# Tuning a minibinder against ParE

The target was the bacterial plasmid stabilization protein ParE: MAGNDAPSPATFLLTRNAALDLRRIHARSRREWGDDVADRYLADLYATMADAAVNPEKGRLRQHRSTPFLMVSARQHYVIYDLVPEGIAVLTVQHQVRDIETLIAELTPAFHAEVERLKRKA

The starting design was a 90-residue minibinder: DDDLIFSFDNNGTHRWRLRLSSASRSALRRFKRRLRRVLSEYEDKYNVPIEDGDGNIIVIYVSPDPSLQLISAIILIFVDFDDDDDDDDD

Here is the predicted structure of the unmutated complex.
Amino acid sequence: MAGNDAPSPATFLLTRNAALDLRRIHARSRREWGDDVADRYLADLYATMADAAVNPEKGRLRQHRSTPFLMVSARQHYVIYDLVPEGIAVLTVQHQVRDIETLIAELTPAFHAEVERLKRKA
Amino acid sequence: DDDLIFSFDNNGTHRWRLRLSSASRSALRRFKRRLRRVLSEYEDKYNVPIEDGDGNIIVIYVSPDPSLQLISAIILIFVDFDDDDDDDDD
Repeated sequence: MAGNDAPSPATFLLTRNAALDLRRIHARSRREWGDDVADRYLADLYATMADAAVNPEKGRLRQHRSTPFLMVSARQHYVIYDLVPEGIAVLTVQHQVRDIETLIAELTPAFHAEVERLKRKA
Repeated sequence: DDDLIFSFDNNGTHRWRLRLSSASRSALRRFKRRLRRVLSEYEDKYNVPIEDGDGNIIVIYVSPDPSLQLISAIILIFVDFDDDDDDDDD
């Protein structure tokens, strides 16, 4: 990355799993609060992802057993992500009441391998 | 294998990639038609040309800076168009 003031692309990648999480959050938010509030809620999630893509070290580094991940709060959810050369790959977006360590333990090897492939291709 | 990549910069030009690795040719054509229809709602404010990439990749160029509503619309089209469309193409 260039210096502090150089323009550079920032990239956040949504896996299909992460995109499905966002669809579910949006649909639930629309049912509970209506379209305008739901759209603003999702906008805040996207803004958090874009900010993490520019400043990935703002996320908290967490580890379950030997599997590291980064996590940042966005409204009532956590954005769980890992690094790729251009920015971040969003692995999942989960409500803050969810036991994150249980969630990470349940991730399939295919999910983790997909993120590793995307890291190499990016 | 499907993913959606948002690349953005400070210049207000964005290059978004949608990868639909398992889509049939007919499902991909229907997806592109729906995508163009949705994007047409934004053409009075944005320039949003679409290009085909290799391997069932669609690239959208967006200028100037997209609204978050446009970003959300693309995410919804991406997730809404999956395996169910393959059943209807024949």

The site had two parts. The binder's first strand paired with a target strand, its Leu4, Phe6 and Phe8 making backbone hydrogen bonds to target Leu14, Phe12 and Ala10. The binder's second helix covered a hydrophobic patch around target Tyr46 and Ala19, bordered by Arg16 and Arg23.

All structures were computer models, and the effects on binding were predicted from them, not measured. Every substitution was made in the binder, and each trial was compared with its parent, the best design up to that point.

## Trial 1

On its own, p.Val79Leu was expected to reduce affinity sharply. In the second helix, binder Val79 had rested against target Ala19, Leu20 and Arg23. The longer leucine may have fitted this parent poorly, but the variant could not be placed reliably, leaving the cause uncertain.

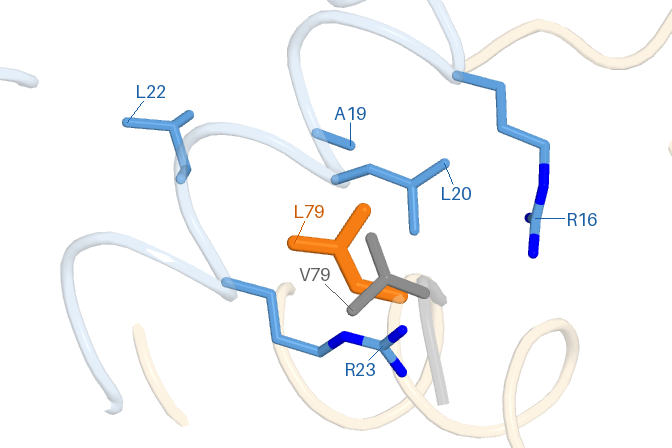
Binder p.Val79Leu, with the old side chain gray, the new one orange, and target residues including Ala19, Leu20 and Arg23 blue. Dashes in these pictures mark polar contacts in a single prediction; some don't hold up in repeat predictions, and the text doesn't count them.

## Trial 2

Together, p.Ile5Trp, p.Ile71Glu, p.Ser72Met and p.Phe78Met were expected to reduce affinity greatly. Binder Ile5 had touched target Leu13, binder Ile71 and Ser72 had engaged target Tyr46, and binder Phe78 had met target Arg16 and Ala19. No dependable complex emerged. Burying glutamate beside the tyrosine ring could have been costly, though no substitution was isolated.

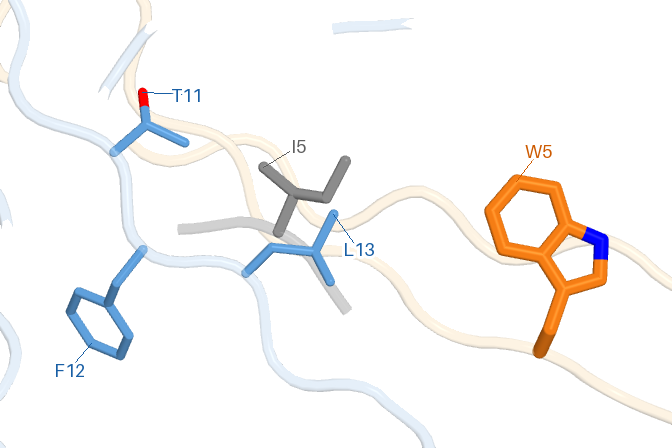
Binder p.Ile5Trp beside target Thr11, Phe12 and Leu13.

## Trial 3

The substitution p.Ile75Val was expected to enhance affinity, and the variant became the parent. In the second helix, Ile75 had contacted target Leu14 and Tyr46; valine kept Tyr46 and met Ala19 instead. Binder Leu4 now leaned on target Leu14. Removing one carbon may have let helix and strand settle together while keeping the patch hydrophobic.

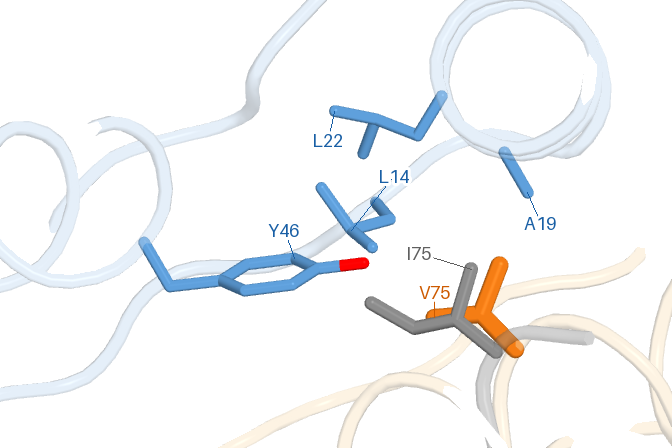
Binder p.Ile75Val among target Leu14, Ala19, Leu22 and Tyr46.

## Trial 4

Combining p.Asp1Glu, p.Asp3Lys, p.Leu4Glu and p.Gln69Glu gave a large expected reduction in affinity. Binder Asp1 had paired with target Arg117, while binder Asp3, Leu4 and Gln69 had met target Leu13, Leu14 and, faintly, Asp39. The variant had no trustworthy placement. Plausibly, the glutamates at 4 and 69 suited neither a hydrophobic neighbor nor an acidic one.

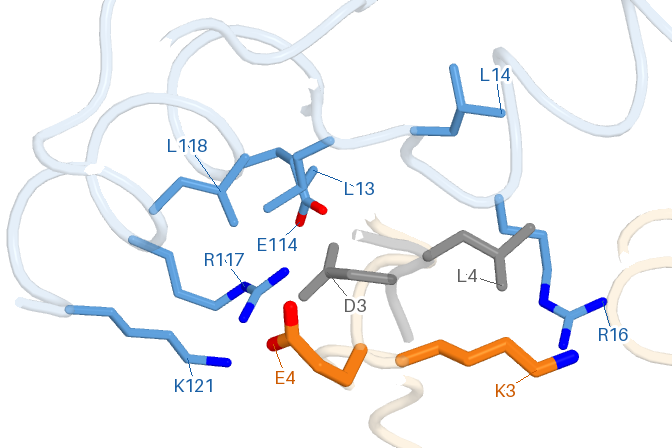
Binder p.Asp3Lys and p.Leu4Glu near target Leu13, Leu14, Glu114 and Arg117.

## Trial 5

With p.Phe6Val, p.Phe8Arg and p.Asn10Leu, affinity was expected to fall steeply. Both phenylalanines of the binder's first strand had lain against target Phe12, while binder Asn10, in the following loop, grazed target Pro7. Without a credible complex, losing the rings could not be separated from altering the loop.

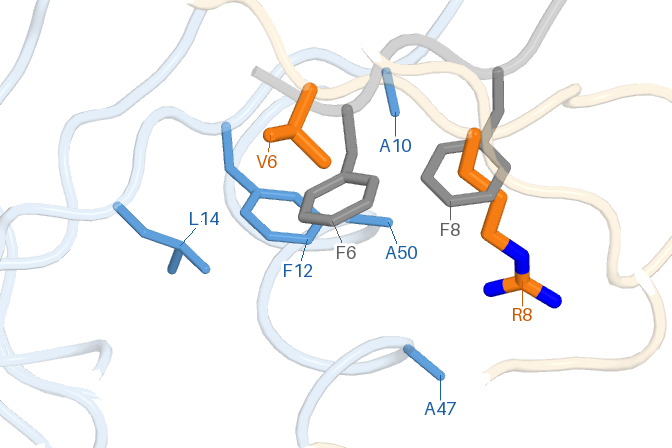
Binder p.Phe6Val and p.Phe8Arg with target Ala10, Phe12 and Leu14.

## Trial 6

The set p.Asp2Gln, p.Ser7Arg, p.Asn10Pro and p.Leu76Phe was expected to reduce affinity substantially. Binder position 2 lost its salt bridge to target Arg16, and position 7 traded a hydrogen bond with target Thr11 for a salt bridge with target Glu86. The binder shifted, its Pro10 reaching target Ala50 and its Phe76 meeting target Arg23, His26 and Leu42. The new contacts apparently did not repay the disturbance along the strand.

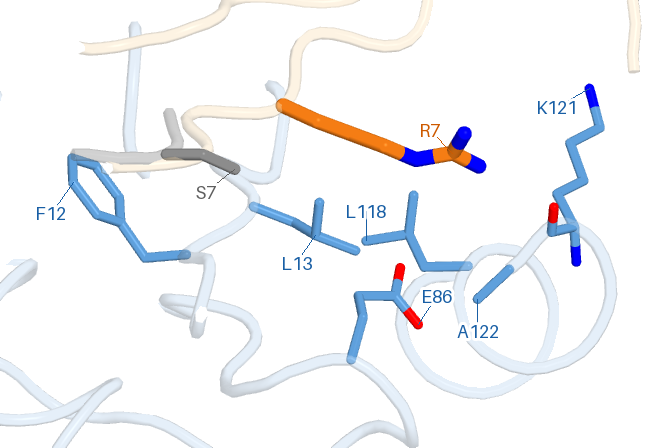
Binder p.Ser7Arg near target Leu13 and Glu86.

## Trial 7

Tested alone, p.Asn10Leu was expected to reduce affinity severely. Binder Asn10 had only brushed target Pro7, yet the variant found no convincing position. That contact did not explain the loss; perhaps asparagine supported the loop's shape. This substitution could have sufficed to spoil trial 5.

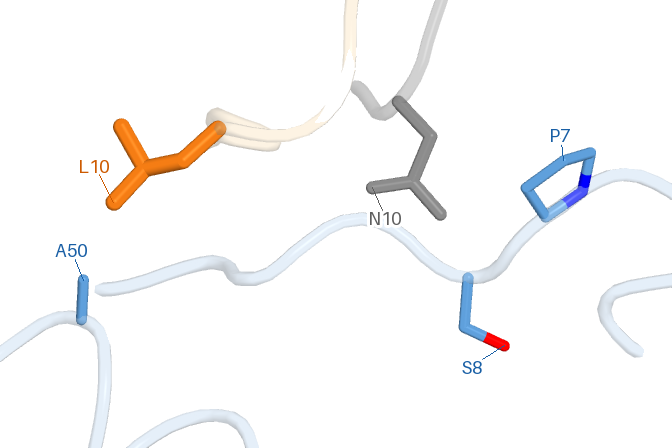
Binder p.Asn10Leu near target Pro7, Ser8 and Ala50.

## Trial 8

For p.Leu4Glu, p.Ile5Arg, p.Phe8Ile and p.Val75Phe, the expectation was much lower affinity. Binder Leu4, Ile5 and Phe8 had covered target Leu14, Leu13 and Phe12, with binder Val75 against target Ala19 and Tyr46. The new geometry was unresolved, but charges on hydrophobic strand contacts and crowding at 75 were both possible causes.

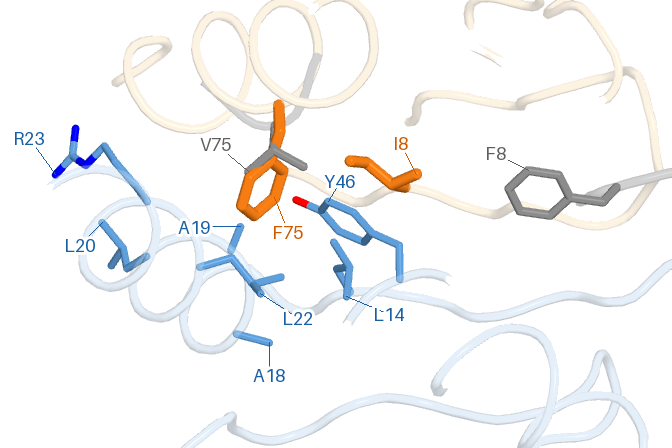
Binder p.Val75Phe and p.Phe8Ile, with target Leu14, Ala19 and Tyr46.

## Trial 9

Jointly, p.Leu4Ile, p.Phe6Val, p.Phe8Arg and p.Ile57Val were expected to enhance affinity, and all were carried forward. Binder Ile4, Val6 and Arg8 preserved the backbone pairing, although Arg8 gave up side-chain contact with target Phe12. Binder position 57, in the fourth strand, had no lasting target contact before or after.

Elsewhere, binder Gln69 settled against target Asp39, and binder Ser72 and Leu76 against target Leu42, while binder Val75 left target Ala19. No single substitution could be credited, but the phenylalanines were dispensable here, further implicating p.Asn10Leu in trial 5.

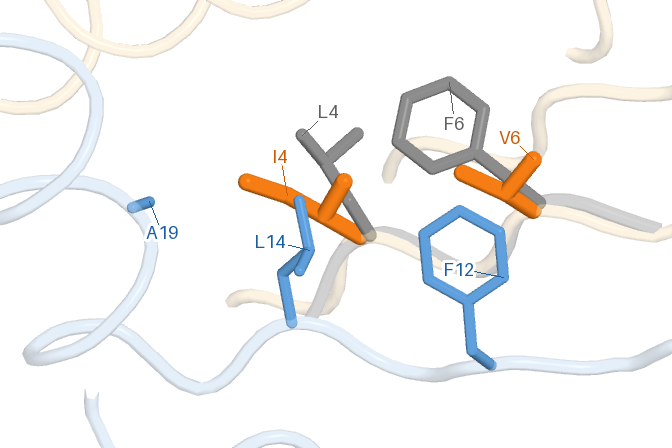
Binder p.Phe6Val and p.Leu4Ile beside target Phe12, Leu14 and Ala19.

## Trial 10

Introducing p.Ser7Ala, p.Gln69Met, p.Leu76Phe and p.Val79Gln was expected to reduce affinity heavily. Alanine removed the hydroxyl of binder Ser7, which had hydrogen-bonded to target Thr11. The altered helix positions had touched a surface including target Asp39, Leu42 and Arg23. No reliable arrangement resulted. As in trial 6, losing Ser7 and enlarging Leu76 were inseparable suspects.

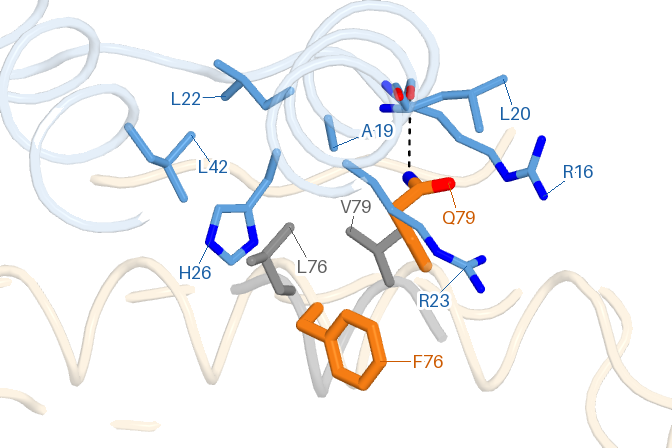
Binder p.Val79Gln and p.Leu76Phe near target Arg23, His26 and Leu42.

## Trial 11

By itself, p.Val79Pro brought a large expected drop in affinity. Binder position 79 left target Arg23 for Ala19, Leu20 and a backbone hydrogen bond with Arg16. The binder shifted, its Asp3 losing salt bridges to target Arg117 and Lys121, and its Leu68 leaving target Tyr46. Proline lacks the amide hydrogen used in helical bonding, so it may have distorted the helix.

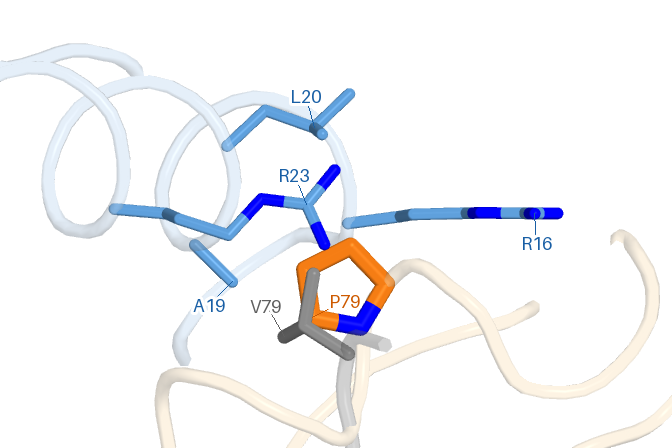
Binder p.Val79Pro among target Arg16, Ala19, Leu20 and Arg23.

## Trial 12

The combination of p.Asn11Ala, p.Val79Leu and p.Asp90Gln was expected to enhance affinity and supplied the next parent. Binder Val79 had touched only target Arg23; leucine kept that contact, added a backbone hydrogen bond to it, and reached target Ala19. Binder loop positions 11 and 90 still made no persistent target contact.

The same leucine had fared badly in trial 1. Its effect therefore seemed to depend on the inherited substitutions, the accompanying ones, or both.

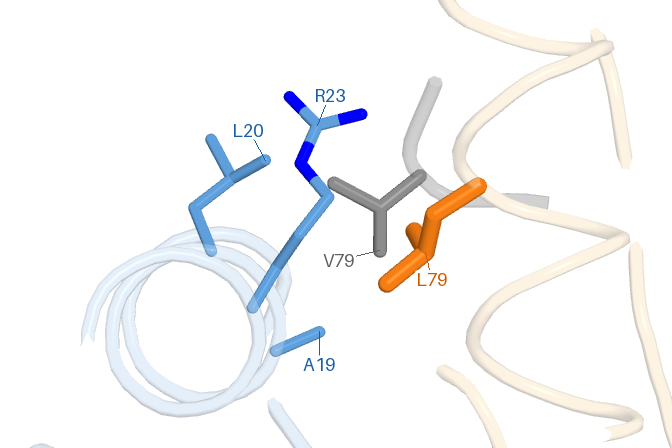
Binder p.Val79Leu beside target Ala19, Leu20 and Arg23.

## Trial 13

Applied together, p.Arg8Phe, p.Ile71Trp, p.Leu79Met and p.Asp80Asn were expected to reduce affinity drastically. Binder Arg8 had hydrogen-bonded to the backbone of target Ser8, binder Ile71 had touched target Tyr46, and binder Leu79 and Asp80 had held target Arg23. The complex was too uncertain to interpret, but neutralizing Asp80 would remove a salt bridge, and tryptophan might crowd the tyrosine.

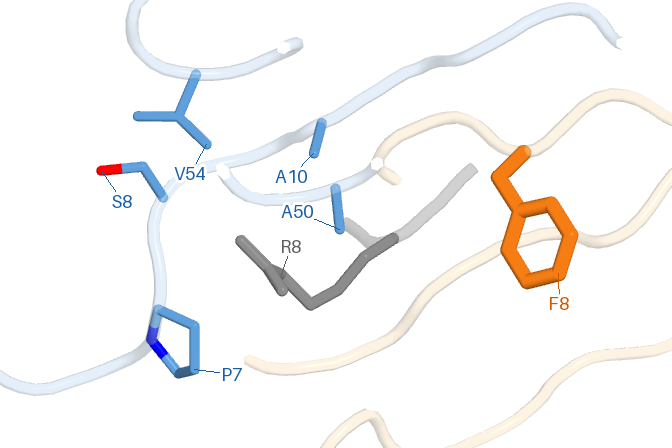
Binder p.Arg8Phe near target Ser8, Ala10, Ala50 and Val54.

## Trial 14

With p.Asn10Leu, p.Ser72Gly, p.Ala73Ser and p.Asp83Glu, reduced affinity was expected. Binder position 10 lost its contact with target Pro9, and binder Gly72 only skimmed target Leu42 and Tyr46, where serine had nestled. Binder Glu83 retained the salt bridge to target Arg23, while position 73 stayed out of steady contact. Looser packing and glycine's low helix propensity may both have contributed.

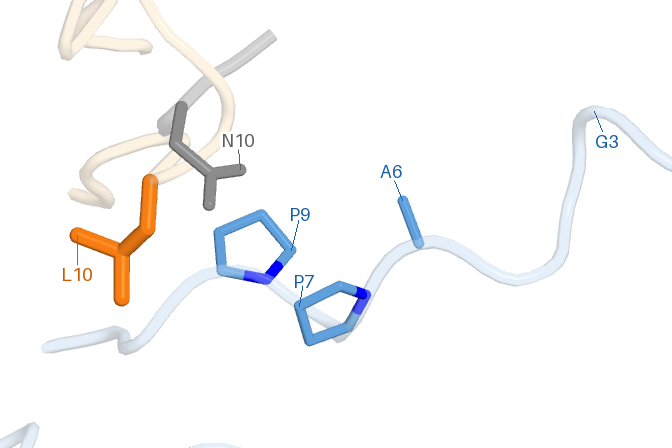
Binder p.Asn10Leu with target Ala6, Pro7 and Pro9.

## Trial 15

The single substitution p.Leu76Asn was expected to reduce affinity greatly. In the second helix, Leu76 had spanned target Arg23, His26 and Leu42. Asparagine hydrogen-bonded to Arg23 but abandoned the others, and binder Ser72 lost its packing against target Tyr46. Hydrophobic coverage appeared to matter more here than added polar bonds.

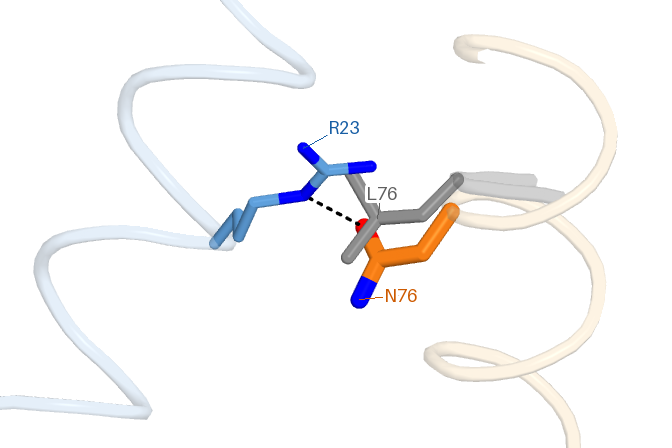
Binder p.Leu76Asn beside target Arg23.

## Trial 16

A variant carrying p.Asp2Ala, p.Arg8Gln, p.Gln69Ser and p.Ser72Gly was expected to have far lower affinity. Binder Asp2 had formed a salt bridge with target Arg16, and binder Arg8 had bonded to target Ser8 and Ala10. Binder Gln69 and Ser72 had lined target Asp39, Ala43, Leu42 and Tyr46. No secure placement remained, possibly because several supports were trimmed at once.

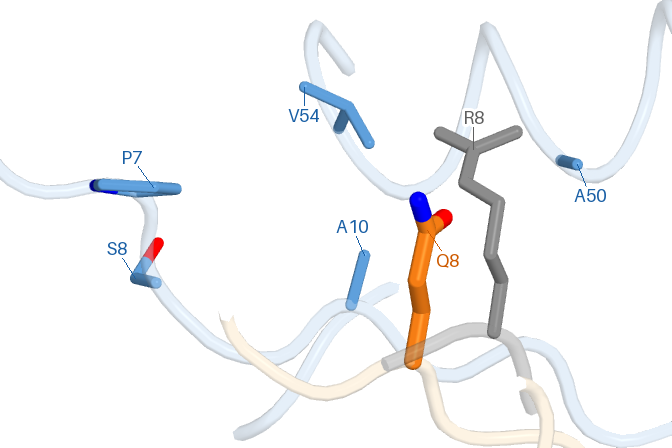
Binder p.Arg8Gln near target Pro7, Ser8 and Ala10.

## The resulting design

The best design came from trial 12: DDDIIVSRDNAGTHRWRLRLSSASRSALRRFKRRLRRVLSEYEDKYNVPIEDGDGNVIVIYVSPDPSLQLISAIVLIFLDFDDDDDDDDQ

It carried p.Leu4Ile, p.Phe6Val, p.Phe8Arg, p.Asn11Ala, p.Ile57Val, p.Ile75Val, p.Val79Leu and p.Asp90Gln. Together they were expected to enhance affinity greatly over the start, and the interface was modelled with confidence.

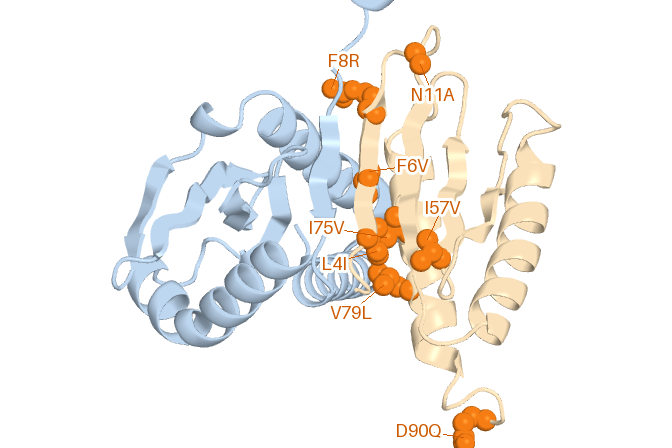
The whole final complex, with the target pale blue, the binder pale orange, and side chains differing from the start as orange spheres.

## What ParE wants from a binder

The predictions favored a binder strand paired with target Ala10, Phe12 and Leu14. It carried branched hydrophobic side chains at 4, 5 and 6, and serine at 7 for target Thr11. Position 8 kept its backbone pairing as either phenylalanine or arginine.

Along the binder helix, they favored Leu68, Ile71 and the compact Ser72 and Val75 around target Tyr46, with hydrophobic Leu76 reaching target His26 and Leu42. Leucine suited binder position 79 only in the later background. Acidic binder residues met the target's basic rim: Asp2 and Asp82 at Arg16, Asp80 and Asp83 at Arg23, and Asp3 at Arg117 and Lys121.

The clearest things to avoid, each tested alone, were leucine at binder position 10, asparagine at 76 and proline at 79. Charges at 4, 5 or 71, glycine at 72, and aromatic rings at 71, 75 or 76 appeared only in unfavorable combinations, so the predictions argued against them less firmly.